The binder covers a mostly helical surface of a bacterial tRNA-specific adenosine deaminase from the Terrabacteria group. The helix at the start of the target chain and the one near its end, with a short adjoining loop, present a mix of aromatic, aliphatic and charged side chains.

Target sequence: MNNNDDFYYMNEALKEAYKAYRADEVPVGCVIVHNGKIIARAHNKRQKKHDVFGHAEIVAIKKATKRLHSWILDEATMYVTLEPCLMCAGSILQSRIKKLVYATCEQKFGVIESKMQIFNNQSIFNHSVEVVSGIFKLEASELLKEYFKQKRKSKIKKKK

Starting nanobody: EVQLVESGGRLVRTGGSLRLSCAASGRTSDIIRMGWFRQAPGKEREVVAAIILDIGFTWHADFVKGRFTISRDNAKNTVYLQMNSLKPEDTAVYYCAARLMYQSSSDENYWGQGTQVTVSS

Structure prediction before any mutation:
């Protein structure tokens, strides 16, 4: 039952990632779920606003905390299409999110399993975050690959 | 339960074109992705192209280089593979694949029986 819910909500995060793709942003999408309802939907908004904090996770957390009138999201699950970076992992910890589900790894900057296992260092953190990965991994990774492929083609055209 | 039926595979000459079809039946509302895979003799099955049905996002393997295009009908129950500028290296059995939202494995597909494409010199 919870496994089926994870597939549904990751598909919703993937729809958000596609919105970012269409907006010429790195295609990362995020939803936050509380009590069986989506309380925040967000996608990457970094490029056009020159906003270092414009990651899907950060935007989603801000929406969720506003919706619940609380900085604590300790009964919430985050679904995100790409493994969080260090900044986003810190925000997940600070907001006390209970569970993180992500689709594909971020080899350069991911800190959940790729560059580090930051949630595994329980001597430093007061909170544990349940982690599930790999749901719709192929779909999320291909969307990212296509985005960066198109960006390379644009750079080649500009040089000519 | 989903069934996938491929059609359109045949013998064509190098440089020719061919259109494959895959019709899905059964619990088609749960399908999130359809795609085409191929398997040449003595080789592993490899992805050729795929489409995420809800959003219409498509991708194609690098080895097709714009020669192949995946598309779908309005009802999202049938996908097509338009194959242009065919080469002998494209000779393979082409399989339709579907991923359902609530499958027990994230990599699991329902598979069709396959349709043979042969490209002659």
């Amino acid at each position: 039952m919870n496994n089926n819910d994870d597939f549904y909500y990751m598909n919703e995060a993937l729809k958000e990632a596609y919105k970012a793709y269409r907006a010429d942003e790195v295609p990362v999408g995020c939803v936050i779920v509380h009590n069986g309802k989506i309380i925040a939907r967000a996608h990457n908004k970094r490029q056009k606003k020159h906003d270092v904090f414009g990651h899907a996770e950060i935007v989603a957390i801000k929406k969720a905390t506003k919706r619940l009138h609380s900085w604590i999201l300790d009964e919430a699950t985050m679904y995100v299409t790409l493994e969080p970076c260090l900044m986003c992992a810190g925000s997940i910890l600070q907001s006390r999110i209970k569970k993180l589900v992500y689709a594909t790894c971020e080899q350069k900057f991911g800190v959940i399993e790729s560059k580090m296992q930051i949630f595994n260092n329980q001597s430093i953190f007061n909170h544990s975050v349940e982690v599930v990965s790999g749901i719709f991994k192929l779909e999320a990774s291909e969307l990212l690959k296509e985005y960066f492929k198109q960006k390379r083609k644009s750079k080649i055209k500009k040089k000519k | 339960e989903v069934q996938l039926v491929e059609s359109g595979g045949r013998l064509v000459r190098t440089g020719g074109s061919l259109r494959l079809s895959c019709a899905a039946s059964g619990r088609t509302s749960d399908i999130i992705r359809m795609g085409w895979f191929r398997q040449a003799p003595g080789k592993e099955r490899e992805v050729v192209a795929a489409i995420i049905l809800d959003i219409g996002f498509t991708w194609h393997a690098d080895f097709v280089k714009g020669r192949f295009t995946i598309s779908r009908d309005n009802a999202k129950n049938t996908v097509y593979l338009q194959m242009n500028s065919l080469k002998p290296e494209d000779t393979a059995v082409y399989y339709c694949a579907a991923r359902l939202m609530y499958q027990s494995s994230s990599d699991e597909n329902y598979w069709g029986q396959g349709t043979q494409v042969t490209v002659s010199s």

Residues are numbered sequentially along each chain, not by an antibody scheme. All structures here are modeled, and every effect on binding is a prediction drawn from them, not a measurement.

The first variant carries R33T in the binder's CDR1, where the arginine forms a salt bridge with target E139. R33T is predicted to render the binder more potent, and this variant becomes the current lead. The threonine hydrogen bonds to E139, while binder R99 leaves target F136 to pair with E139 and lie against L138. Binder M101 shifts from target N11 to F136. The smaller, neutral residue probably lets R99 reach the glutamate.

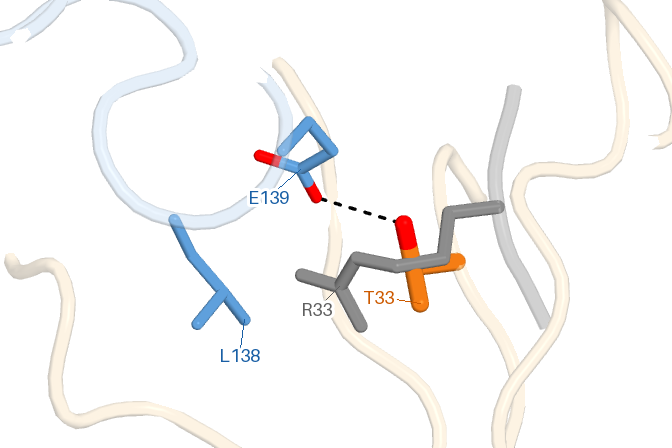
R33T beside target L138 and E139, with the old side chain in gray, the new one in orange and target residues in blue. Dashes in these pictures mark polar contacts in a single prediction; the text goes by what most predictions agree on, which may be fewer bonds.

R99L replaces that CDR3 arginine, now touching target L138 and E139. Swap in R99L and the design ends up a far weaker predicted binder. No reliable bound arrangement emerges, so its contacts are unknown, but losing the charge that pairs with E139 is a plausible cause.

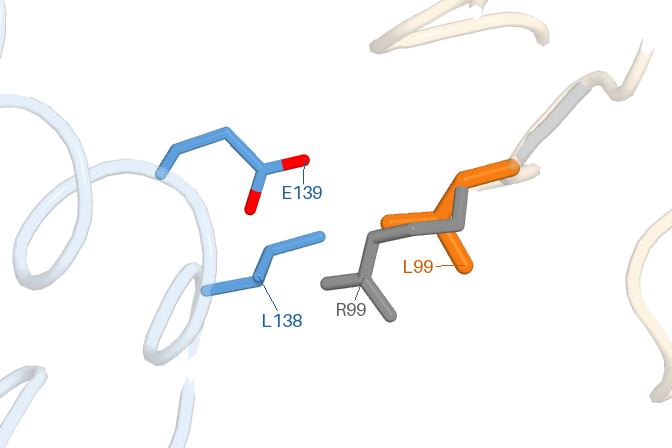
R99L near target L138 and E139, with the variant overlaid on the earlier design's pose.

M101F alters the CDR3 methionine resting on target F136. With M101F in place, the binder is predicted to underperform the current lead by a wide margin. The phenylalanine touches target F7 as well as F136, but neighboring binder Y102 loses its own contact with F7. The rigid ring may displace its neighbor where a flexible methionine fits alongside it.

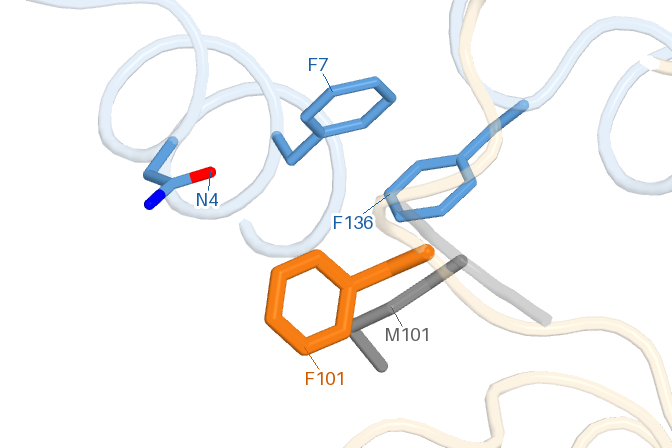
M101F with target N4, F7 and F136.

E108F changes a CDR3 glutamate that has no consistent contact with the target. Predicted binding under E108F is improved, and the mutation joins R33T in the current lead. The phenylalanine settles against target L138, suggesting that a nonpolar ring covers this leucine as a carboxylate cannot.

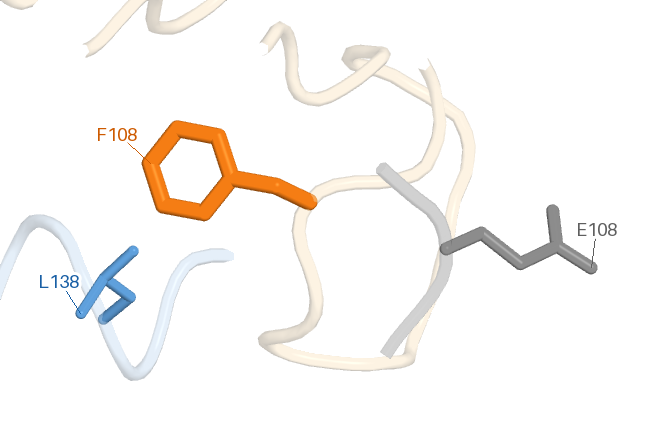
E108F beside target L138, with the previous binder overlaid on the new pose.

T58M lies in CDR2, where the threonine only grazes target E146. Taken on its own, T58M appears binding-neutral in the model, and it is not kept. The methionine finds no lasting partner, so this position probably contributes little directly.

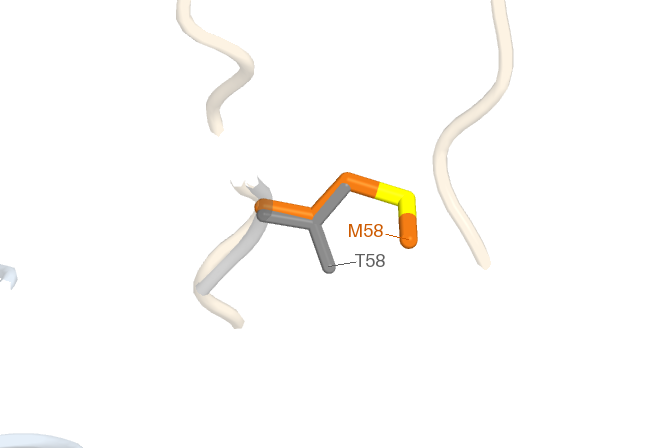
T58M, with no target residue near enough to show.

Next door, W59N replaces a tryptophan lying across target L138 and E142. Once W59N is in the sequence, affinity is expected to be much lower. The asparagine hydrogen bonds to E142 and binder I55 gains contact with target K15, but the tryptophan's broad packing is gone. Binder K65 also ends up near target K149 and K153. Lost burial is the likely cost, perhaps compounded by repulsion among the lysines.

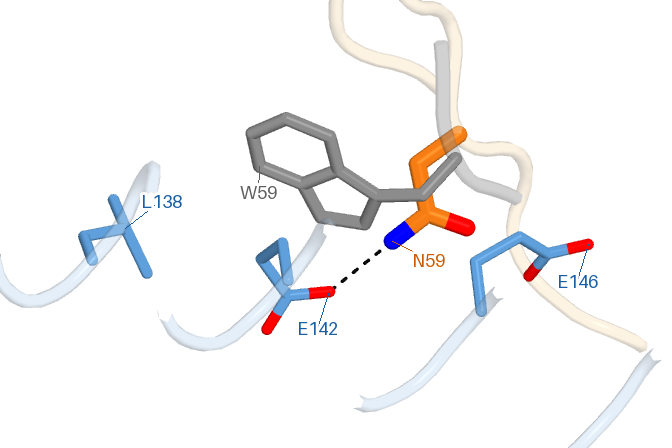
W59N with target L138, E139's neighbor on the helix E142, and E146.

I32Y enlarges a CDR1 residue that sits against target F136 and E139. The mutation renders the binder more potent in the prediction and enters the current lead alongside R33T and E108F. Tyrosine retains both contacts and also reaches target N11, packing against it and forming a hydrogen bond. In CDR2, D54 gains a salt bridge to target K15, and I55 meets target L14 and K15. The longer side chain seems to span the two helices, with its polar tip suiting the asparagine.

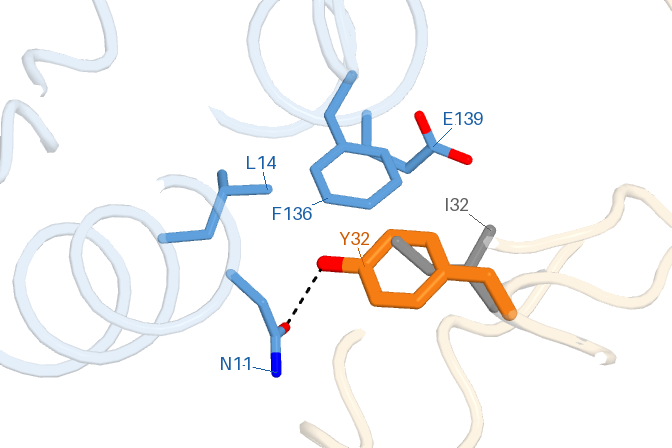
I32Y among target N11, L14, F136 and E139.

R99K returns to the CDR3 arginine paired with target E139. Swap in R99K and the design is predicted to bind about as well as the current lead, which keeps its arginine. Lysine preserves the salt bridge and lies against E139. Read alongside R99L, this suggests that positive charge matters more here than arginine's particular shape.

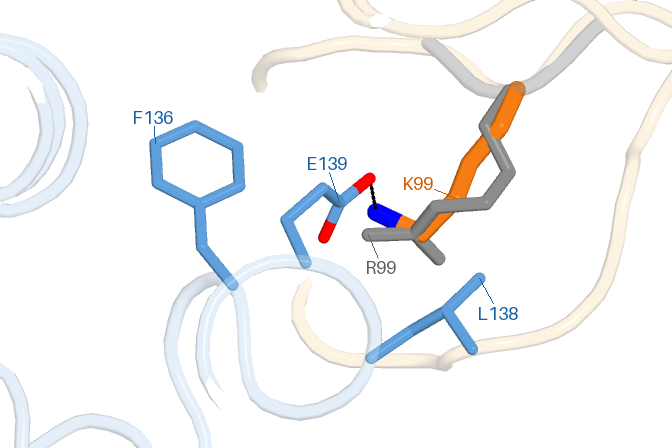
R99K with target F136, L138 and E139.

F57Y adds a hydroxyl to the CDR2 ring nestled among target Y18, Y21, E142, L143 and E146. With F57Y in place, the modeled binder underperforms the current lead. The ring loses Y21 while keeping its other partners. Accommodating the hydroxyl may push it out of its preferred seat.

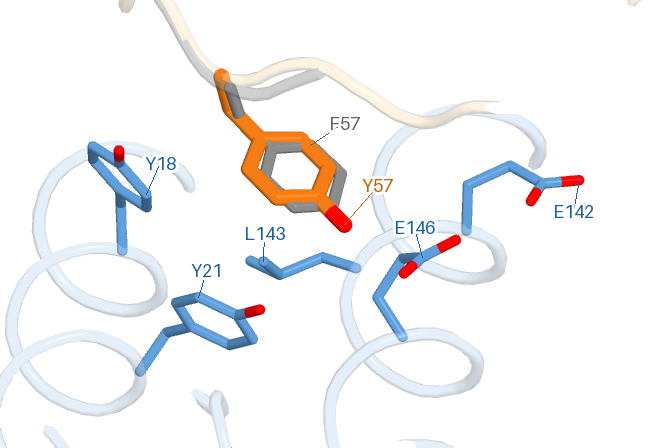
F57Y among target Y18, Y21, E142, L143 and E146.

I52Y puts an aromatic ring where a CDR2 isoleucine rests against target E139. Predicted binding under I52Y is severely impaired. The model gives no dependable placement for this variant, so contacts cannot explain the result. Tyrosine may simply be too large for a spot where several binder residues already converge.

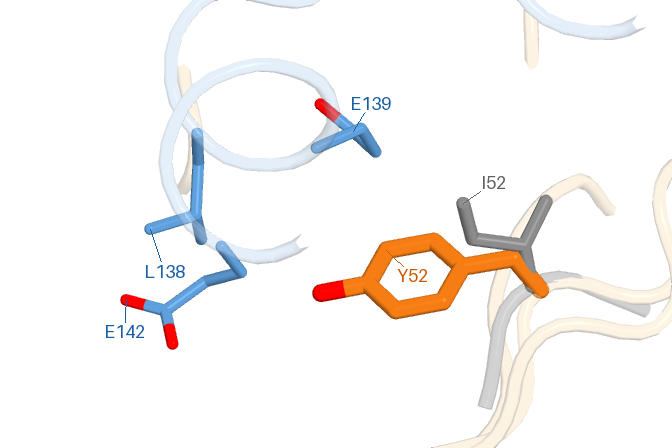
I52Y with target L138, E139 and E142.

T33R restores the original CDR1 arginine in place of the threonine that hydrogen bonds to target E139. Taken on its own, T33R appears to strongly disfavor binding in the model. Arginine forms salt bridges with target E139 and E142, but binder W59 loses target L138, and binder M101 trades target F7 and F136 for N11. Binder R99 returns to F136. The added ion pairs apparently fail to repay the disturbed nonpolar packing.

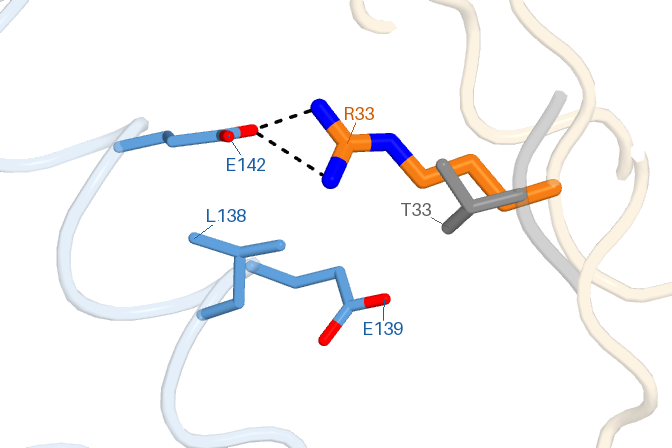
T33R beside target L138, E139 and E142.

F108K exchanges the CDR3 phenylalanine covering target L138 for lysine. Once F108K is in the sequence, computed affinity is much lower. The lysine holds no stable contact, binder R99 loses its salt bridge to target E139, and binder M101 picks up target N11. Since both glutamate and lysine fare worse than phenylalanine, nonpolar surface is probably what this position needs.

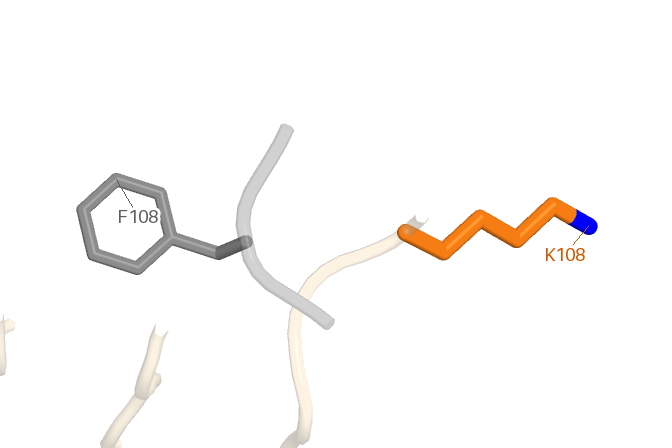
F108K, with the previous binder overlaid on the new pose and no target residue near enough to show.

Q103Y changes a CDR3 glutamine that just brushes target F7. With Q103Y in place, the binder roughly matches the current lead in predicted binding, and the mutation is left out. Tyrosine makes equally slight contact with F7, suggesting that the position is too peripheral for a ring to help.

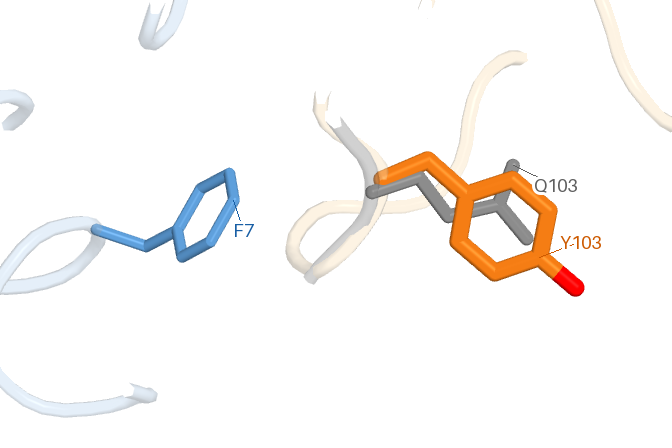
Q103Y near target F7.

I55S shortens the CDR2 isoleucine lying along target L14, K15 and Y18. Swap in I55S and the design ends up a weaker binder in the model. Serine retains only Y18, presumably lacking the reach and nonpolar bulk to cover the leucine and the lysine's aliphatic stem.

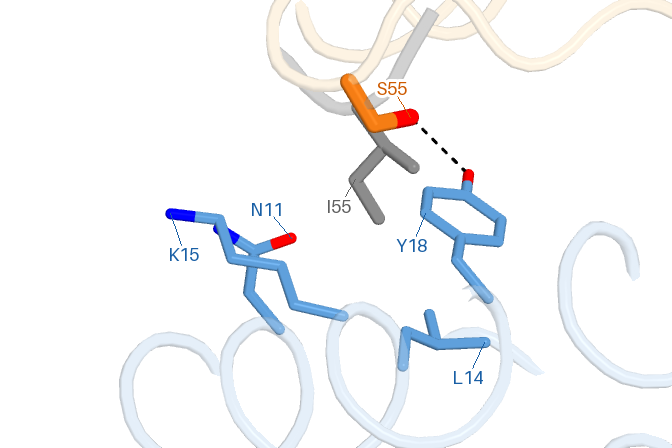
I55S with target N11, L14, K15 and Y18.

W59L substitutes leucine for the CDR2 tryptophan, which now touches target L138, E142 and E146. With W59L in place, predicted binding falls far short of the current lead. Leucine keeps both glutamates but misses L138. Elsewhere, binder T33 loses its hydrogen bond to target E139, binder F57 loses target Y21, and binder M101 exchanges target F7 for N11. Together with W59N, this suggests that the large indole helps seat the wider interface, and hydrophobicity alone is insufficient.

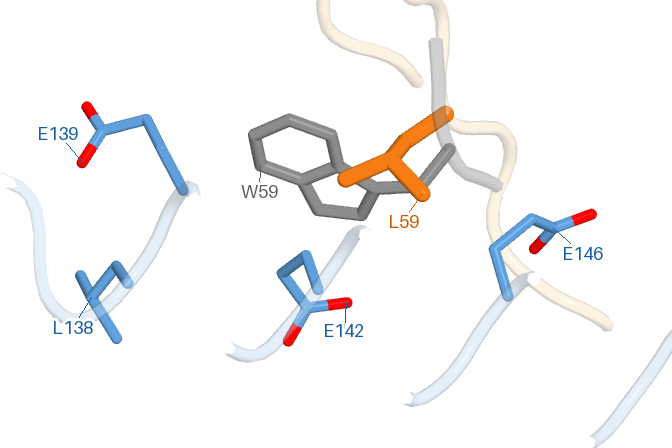
W59L with target L138, E139, E142 and E146.

S104R lengthens a CDR3 serine in glancing contact with target F7 and G134. Predicted binding under S104R is essentially preserved, and the serine stays. Arginine lies against F7 and hydrogen bonds to the backbone of target S133. These contacts bring no evident benefit, perhaps because ordering a long side chain at the rim offsets them.

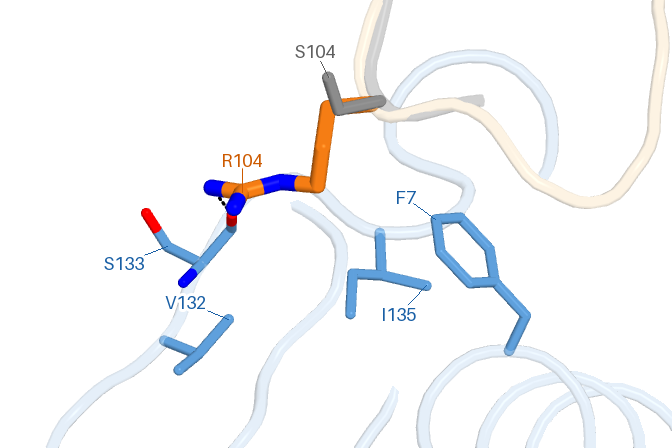
S104R near target F7, V132, S133 and I135.

The best design overall combines I32Y, R33T and E108F, and is predicted to bind far better than the starting nanobody, with a confidently modeled interface.

Final sequence: EVQLVESGGRLVRTGGSLRLSCAASGRTSDIYTMGWFRQAPGKEREVVAAIILDIGFTWHADFVKGRFTISRDNAKNTVYLQMNSLKPEDTAVYYCAARLMYQSSSDFNYWGQGTQVTVSS

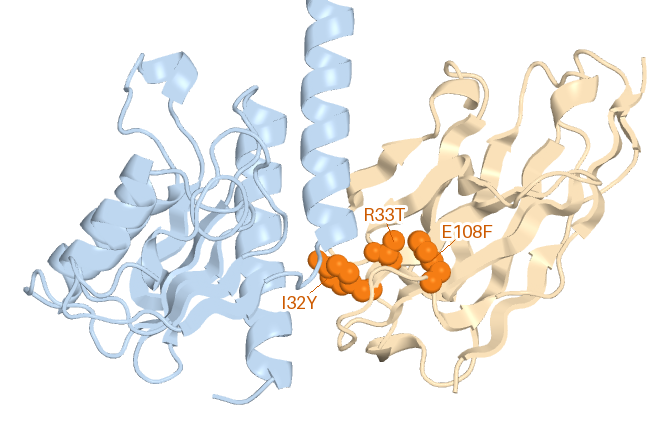
The whole final complex, with the target in pale blue, the binder in pale orange and the side chains changed by I32Y, R33T and E108F as orange spheres.

The predictions favor a binder that surrounds target E139 with a small hydrogen-bonding residue at position 33, a compact nonpolar one at 52, and arginine or lysine at 99. Around that center they favor aromatics: Y32 reaching from target F136 to N11, F57 between the helices, and W59 and F108 on target L138. Binder I55 and M101 supply aliphatic packing. Binder D54 and D62 pair with target K15 and K149, and binder Y102 covers target N4 and F7, though these positions are untested. The mutations tried at 58, 103 and 104 make little difference.

The models argue against arginine at 33, an aromatic ring at 52 or 101, a hydroxyl on the ring at 57, smaller side chains at 55 or 59, loss of charge at 99, and either charge at 108. A new contact is best judged by whether the neighboring residues keep theirs.